# Side-chain swaps in a minibinder against a rubrerythrin-domain protein

The target is a rubrerythrin diiron-binding domain-containing protein from Desulfuromonadales. The site is a mostly helical surface that mixes charged and nonpolar side chains, with a loop near the N-terminus at one edge.

Target sequence: MDSARTSIKTLEAVIDLAIAMESHGRKYYANARDKATDPKCKEFFAWLVEQEDDHHQTYLHLIENSSFAEISPEELSGGYGHFIQRLVKEVTESLKESENLSMDKAIEQSIFFEESVIEYFEKVMSLFPEEQAKVIQIICDEEQEHIEALNQYKTDNNI

Starting binder, 87 residues: MTKAHLKKRMIEVVQNYDYDEAVLMLEGLFERAKAAGITDEEFEEILEEAMIEAGYSEEAAEEAKEALMEDVLLDIYGLAGEEELNQ

Computed backbone of the complex, before any changes:
Amino acid sequence: MDSARTSIKTLEAVIDLAIAMESHGRKYYANARDKATDPKCKEFFAWLVEQEDDHHQTYLHLIENSSFAEISPEELSGGYGHFIQRLVKEVTESLKESENLSMDKAIEQSIFFEESVIEYFEKVMSLFPEEQAKVIQIICDEEQEHIEALNQYKTDNNI
Amino acid sequence: MTKAHLKKRMIEVVQNYDYDEAVLMLEGLFERAKAAGITDEEFEEILEEAMIEAGYSEEAAEEAKEALMEDVLLDIYGLAGEEELNQ
């Protein structure tokens, strides 16, 4: 068993993952928007779809304008790759269950997703030199805006 | 992004990442390739070539490429999006 196999080797790989996660988030939020019957809830998820579209374009520009240097990702092996696998699986399973998905559950799963993404990128960021870490911080900051919006929605709707 | 750079990245992905991680990274690369004007068909052809260069036999590369692309395209286009529009 190759216990030392590393998941992330470059800033480019981190940004590619961020692009993929935005695509997954977008699809989840669009499905929630389409399933929502409450107009305020529908509008909220529509706004989240727009945010994912904006972040997607940001990340594309970020990778086009960044210099990339290979790093030694000494501390990424083991749990972090499986962390991403878990996130993808949970999002995919939630989409398959969307016919019976309550909007309260959709909000909670969205928060879990966004918090997990941030936790992952914060750990990855600690392994990069400061210049590259600042690029990853941009990703974390963008996802934090989603968490703030989701938590505000919960508060406003007593969830 | 050039096709040559895309293939180099694909080789790195298939050599260094577990299946589920590779699918995610290929999704990111797919979006970048599309933005650069690389067609879906070209992307798949390059992935198969990358797998052969990474050491897969021709049969294994075709089989793995088909599995990976099924999951990538499902994630990109599936469930509620482009797939419904193309019916």
């Amino acid at each position: 068993m190759d216990s030392a196999r590393t998941s992330i080797k470059t800033l480019e790989a981190v940004i590619d993952l961020a692009i993929a996660m935005e695509s997954h988030g977008r699809k989840y939020y669009a499905n929630a928007r389409d399933k929502a019957t409450d107009p305020k809830c529908k509008e909220f998820f529509a706004w989240l779809v727009e945010q994912e579209d904006d972040h997607h374009q940001t990340y594309l520009h970020l990778i086009e304008n960044s210099s990339f240097a290979e790093i030694s990702p000494e501390e990424l092996s083991g749990g972090y790759g499986h962390f991403i696998q878990r996130l993808v699986k949970e999002v995919t399973e939630s989409l398959k269950e969307s016919e019976n998905l309550s909007m309260d559950k959709a909000i909670e799963q969205s928060i879990f997703f966004e918090e997990s993404v941030i936790e992952y990128f914060e750990k990855v960021m600690s392994l990069f030199p400061e210049e590259q870490a600042k690029v990853i911080q941009i990703i974390c900051d963008e996802e934090q805006e989603h968490i703030e919006a989701l938590n505000q929605y919960k508060t406003d709707n007593n969830i | 992004m050039t096709k040559a750079h895309l293939k180099k990245r694909m080789i790195e992905v298939v050599q260094n990442y577990d299946y589920d991680e590779a699918v995610l990274m290929l999704e990111g690369l797919f979006e970048r390739a599309k933005a650069a004007g690389i067609t879906d068909e070209e992307f798949e052809e390059i992935l198969e070539e990358a797998m052969i260069e990474a050491g897969y036999s021709e049969e294994a590369a075709e089989e793995a490429k088909e599995a990976l692309m099924e999951d990538v395209l499902l994630d990109i286009y599936g469930l509620a999006g482009e797939e419904e529009l193309n019916q």

All structures and effects here are computed, reflecting how a predicted interface rates, and none is measured.

## Design 1: N16D and E21D

Binder N16 only grazes target R5, T6 and K9, while binder E21 hydrogen-bonds to target S7 and lies against G81. With both swaps, the design outperforms the start in silico and becomes the best design so far. Binder D16 forms a salt bridge with target K9, and D21 rests on target T6. Either the new charge pair or the shorter side chain could help.

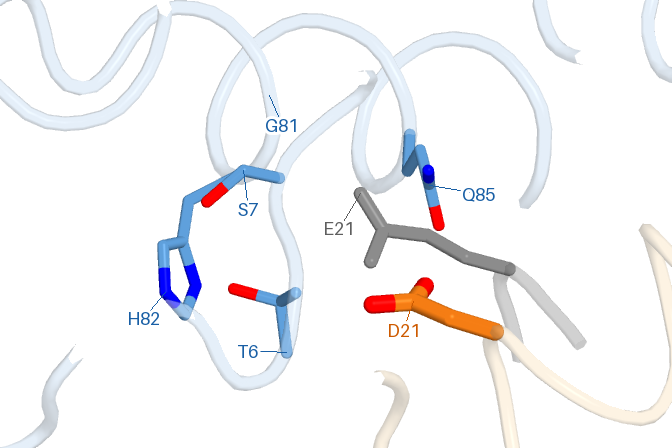
Binder E21D near target T6, S7, G81 and Q85, with the old side chain gray, the new one orange and target residues blue. Here and below, any dashes link polar atoms that lie close in one sampled model; only those that persist from model to model count as bonds in the text.

## Design 2: D21E and E31D

Binder D21 rests on target T6, and binder E31 contacts target I19 and H56 and hydrogen-bonds to S23. The pair scores below the best design so far and is dropped. E21 now meets target I84, while D31 keeps the same partners. The longer side chain at 21 may fit less well, though E31D could also contribute.

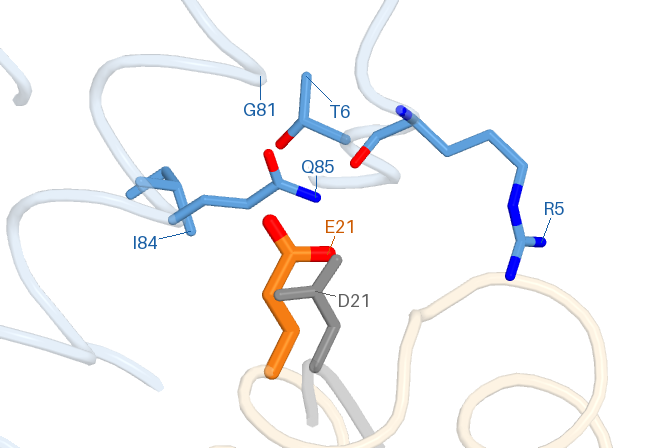
Binder D21E near target T6, G81, I84 and Q85.

## Design 3: L24S and E27Q

Binder L24 sits against target L17, and binder E27 hydrogen-bonds to target H24. These swaps are predicted to impair binding severely and are discarded. Both new residues hydrogen-bond to target Q85, and Q27 still reaches the histidine. The added bonds apparently cannot offset losing a nonpolar side chain, a negative charge, or both.

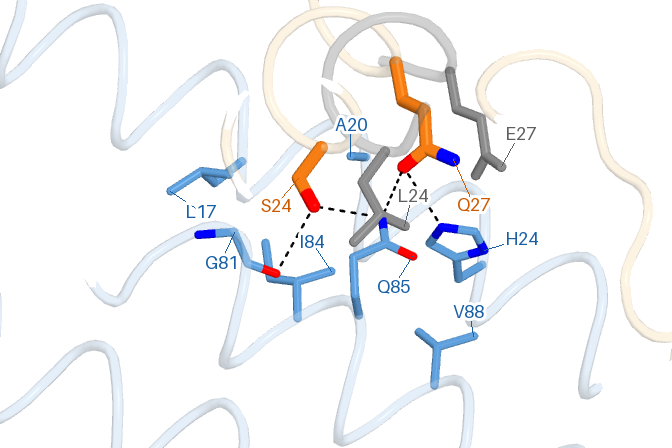
Binder L24S and E27Q near target L17, A20, H24 and Q85.

## Design 4: D16N and D21G

Binder D16 pairs with target K9, and binder D21 touches target T6. The design scores about level with the best design so far, which stays in place. Neither new residue makes a lasting target contact, so neither aspartate looks essential. The gain in design 1 may owe more to removing E21 than to adding a salt bridge.

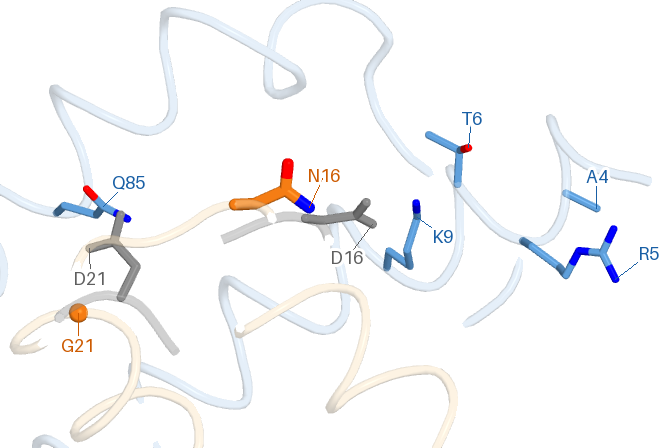
Binder D16N and D21G near target R5, T6, K9 and Q85.

## Design 5: G28Y and G78S

Binder G28 lies just off target D16, I19 and A20, and binder G78 skims target K27. The design underperforms badly in silico and is set aside. It cannot be placed reliably on the target. A tyrosine ring plausibly overfills the space at 28, but the serine's share is unknown.

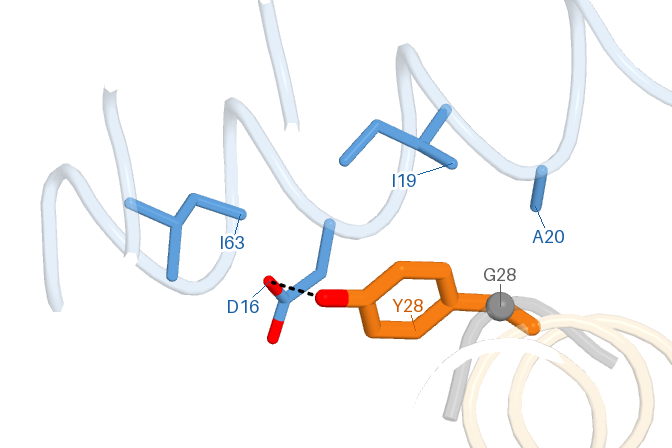
Binder G28Y with target D16, I19, A20 and I63.

## Design 6: R32E

Binder R32 lies against target E12, I19 and I63 and forms salt bridges with E12, D16 and E64. The swap is predicted to destabilize the complex sharply, so arginine stays. No dependable binding arrangement emerges. Glutamate would face an acidic cluster, probably turning attraction into repulsion.

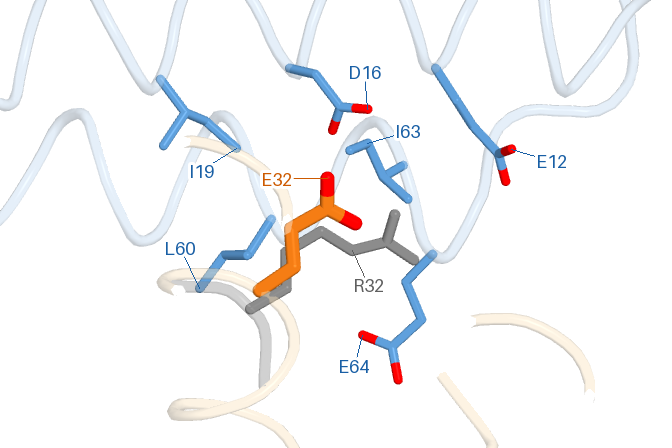
Binder R32E with target E12, D16, I19, I63 and E64.

## Design 7: M25Q

Binder M25 contacts target A13 and L17. The variant is predicted to bind more tightly and becomes the best design so far. Q25 stays against target A13 and adds a hydrogen bond to its backbone. Glutamine has a similar reach to methionine, and its amide likely helps by engaging a polar group that methionine leaves unused.

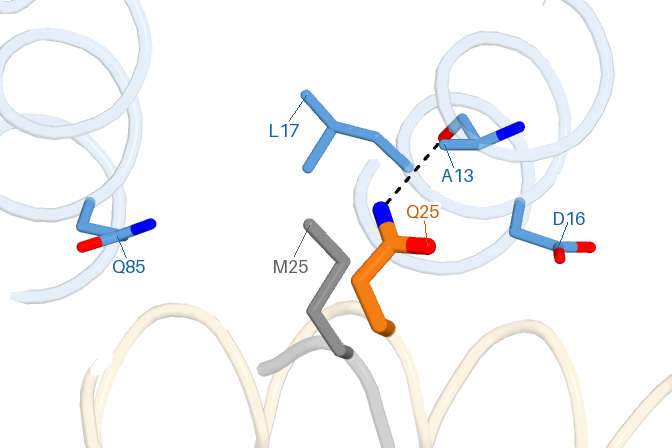
Binder M25Q near target A13, D16 and L17.

## Design 8: G28A and E44A

Binder G28 is barely in reach of target D16, I19 and A20, and binder E44 has no consistent target partner. The design scores above the best design so far, and both swaps carry forward.

A28 nestles against target D16 and I19, while A44 stays clear of the target. Binder Y17 gains packing with target I8 and Q85 but loses its bond to the S7 backbone. Binder L24 trades target L17 for K89. A methyl group may fill a gap too small for tyrosine, and alanine favors helices, but neither swap is tested alone.

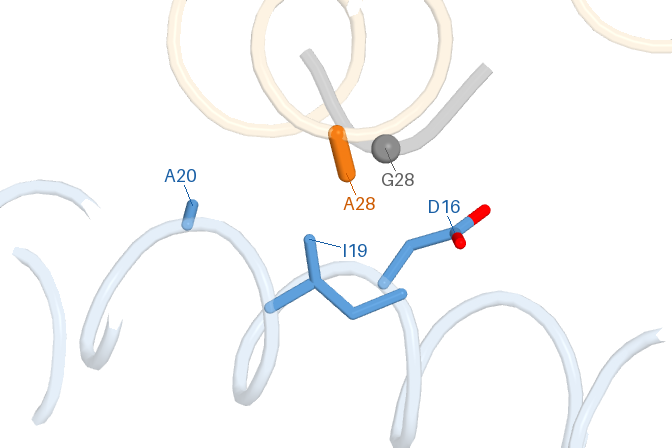
Binder G28A near target D16, I19 and A20.

## Design 9: D75N

Binder D75 touches target H24, makes a backbone hydrogen bond with K27 and forms a salt bridge with K96. This swap is predicted to impair binding and is not kept. N75 retains the first two contacts but loses the salt bridge, and binder Y17 and D21 slip off target Q85. Since the two side chains are similar in shape, the missing charge is the likely cause.

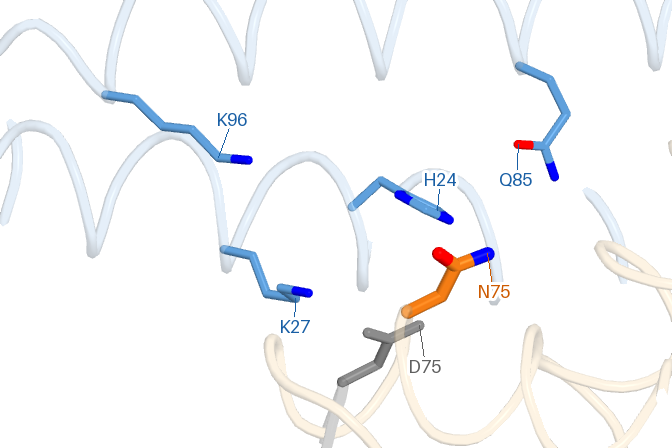
Binder D75N near target H24, K27 and K96.

## Design 10: D18L and D75L

Binder D18, in a loop, brushes target T6, and binder D75 contacts target H24, K27 and K96. Scoring far below the best design so far, the pair is dropped. L18 gains packing and a backbone hydrogen bond with target T6. L75 keeps target H24 and K27 but cannot pair with K96. That loss echoes design 9, and the larger drop may also involve the loop swap.

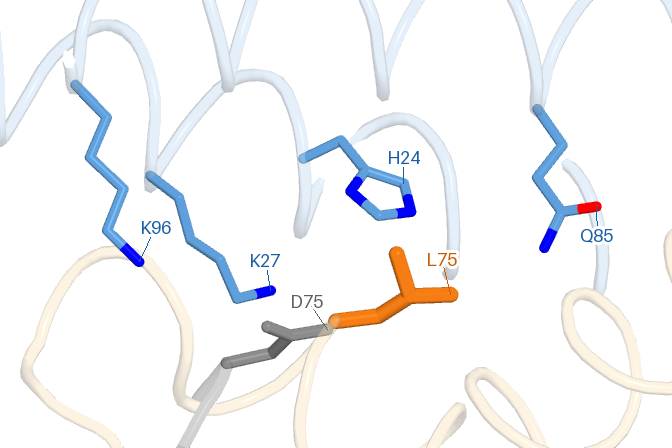
Binder D75L near target H24, K27 and K96.

## Design 11: L74F

Binder L74 makes a backbone hydrogen bond with target K27. The variant is predicted to bind more weakly, so leucine remains. F74 has no persistent target contact, and binder Y17 loses its packing with target I8 and Q85. The bulkier ring may shift the binder's fourth helix enough to break the backbone bond.

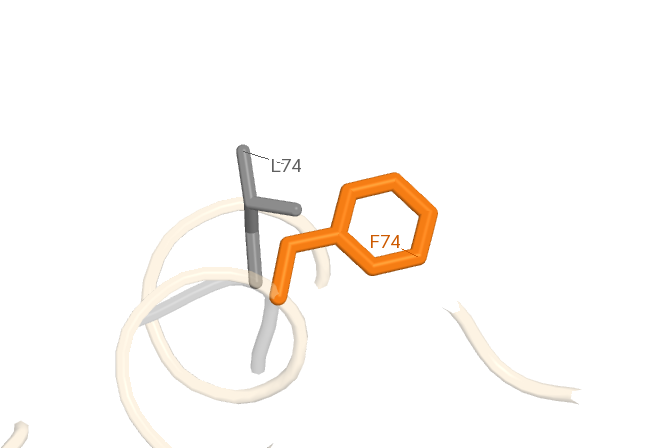
Binder L74F, with no target residue close enough to be drawn.

## Design 12: L24I and R32N

Binder L24 lies against target A20, K89 and T92. Binder R32 contacts target I19, L60 and I63 and pairs with E12 and D16. The design underperforms heavily in silico and is discarded. Its position on the target is uncertain. Asparagine lacks arginine's reach and charge, an explanation consistent with design 6, though isoleucine's branching could add to the loss.

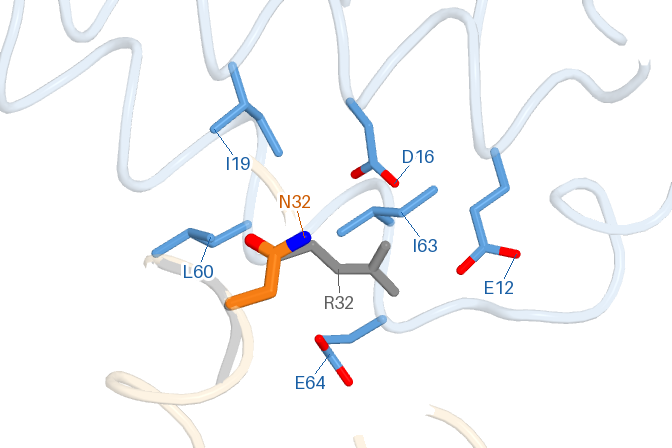
Binder R32N laid onto the earlier design's pose, near target E12, D16, I19, L60 and I63.

## Design 13: E27D and L79D

Binder E27 hydrogen-bonds to target H24, and binder L79 has no regular target contact. Together the swaps are predicted to destabilize the complex greatly, and neither is kept. D27 still bonds to the histidine, and D79 finds no partner. Binder Y17 and D21 lose their packing on target Q85, but the contacts hardly explain so large a drop.

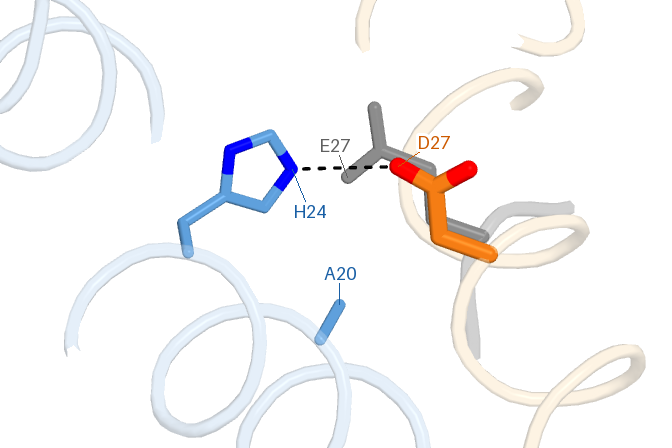
Binder E27D near target A20 and H24.

## Design 14: D18E and Q25M

Binder D18 grazes target T6, and binder Q25 touches target A13 and L17 while bonding to the A13 backbone. The design scores far below the best design so far and is set aside. E18 only skims target R5 and H82, and M25 keeps the packing without the hydrogen bond. Undoing design 7 probably accounts for part of the loss, and D18E may add to it.

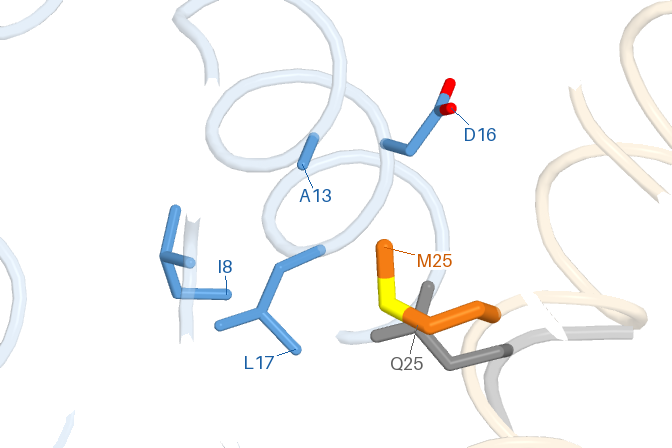
Binder Q25M near target A13, D16 and L17.

## Design 15: L29F and E31K

Binder L29 makes marginal contact with target D16, while binder E31 bonds to target S23 and rests on H56. The pair is predicted to bind more weakly and is dropped. F29 leans on target D16, and K31 keeps H56 but loses the S23 bond. That lost bond or the bulkier ring could be responsible.

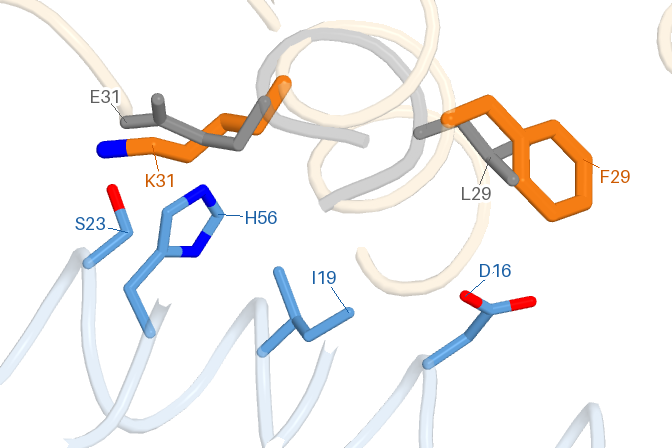
Binder E31K and L29F near target D16, I19, S23 and H56.

## Design 16: R9K and E83N

Binder R9 forms salt bridges with target E12 and D16, while binder E83 has no stable target contact. The design underperforms in silico, and neither swap carries forward. Binder K9 pairs with target E12 alone, and N83 has no partner. Arginine's broad charged tip may span two acids better, but an indirect effect of E83N remains possible.

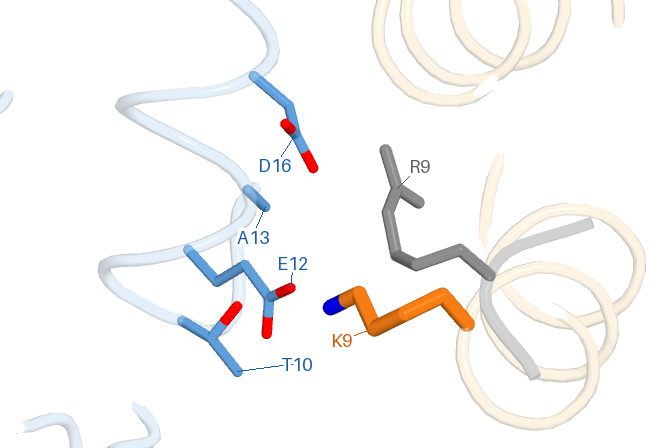
Binder R9K near target E12, A13 and D16.

## Design 17: E27R

Binder E27 hydrogen-bonds to target H24. The swap is predicted to impair binding strongly, so glutamate stays. R27 bonds to target S23 and H24 but brings a positive charge close to target K27, and binder L74 loses its backbone bond to that lysine. Repulsion likely outweighs the extra hydrogen bond.

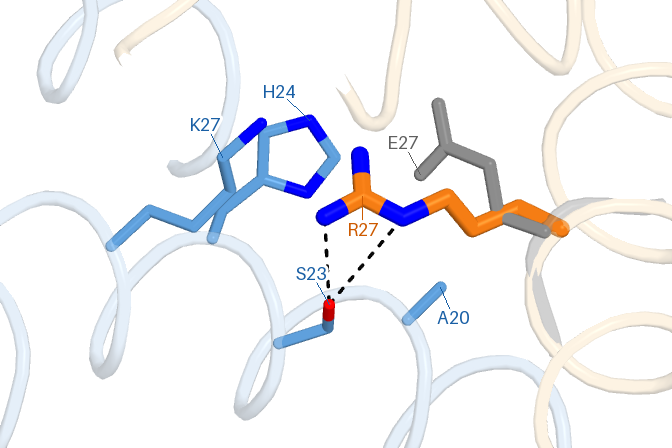
Binder E27R near target S23, H24 and K27.

## Design 18: E83W

Binder E83 makes no sustained contact with the target. The variant scores below the best design so far and is not kept. W83 finds no partner either, while binder Y17 and D21 lose packing on target Q85 and binder D20 loses it on K89. The effect seems indirect, and the contacts do not reveal its cause.

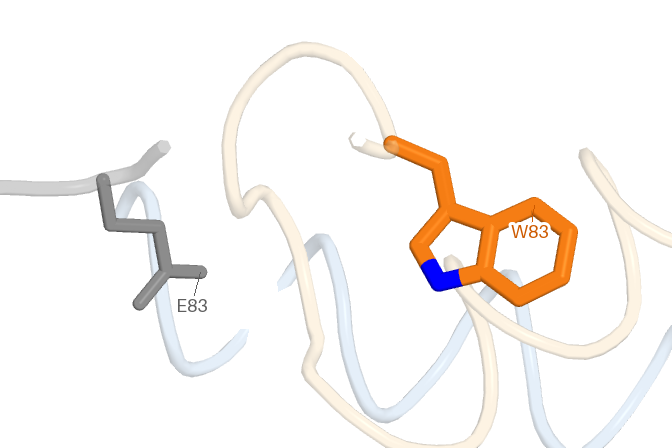
Binder E83W, with the old binder laid onto the new pose and no target residue close enough to be drawn.

## What this target wants

Design 8 is the best overall. It carries N16D, E21D, M25Q, G28A and E44A, has a confidently predicted interface and far outperforms the start in silico.

Final binder: MTKAHLKKRMIEVVQDYDYDDAVLQLEALFERAKAAGITDEEFAEILEEAMIEAGYSEEAAEEAKEALMEDVLLDIYGLAGEEELNQ

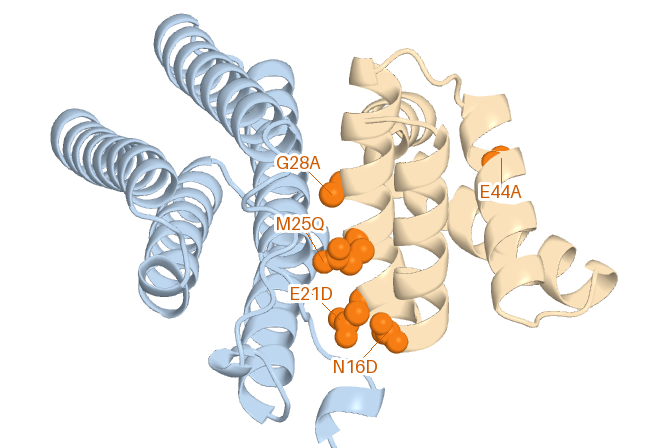
The final complex, with the target pale blue, the binder pale orange and side chains that differ from the start as orange spheres.

The predictions favor matched charges. Binder R32 supplies a long, positive side chain for target E12 and D16, with binder R9 pairing with the same acids. Binder position 75 favors an acid facing target K96. At binder 27, glutamate beside target H24 and K27 is preferred to every alternative tried, although only arginine is tested alone.

Along the second helix, the predictions favor glutamine at binder 25 to reach the target A13 backbone. The best design also has a small alanine at 28 against target D16 and I19, leucine at 24 against target A20, K89 and T92, and glutamate at 31 beside target S23 and H56. Short side chains seem to suit binder 21. Support for these four positions comes from paired swaps and is less certain.

The predictions argue against reversing the charge at binder 27 or 32, neutralizing 75, and placing large rings at 74, 83 or probably 28. Extra hydrogen bonds alone do not assure a better prediction, and even positions without target contacts can matter.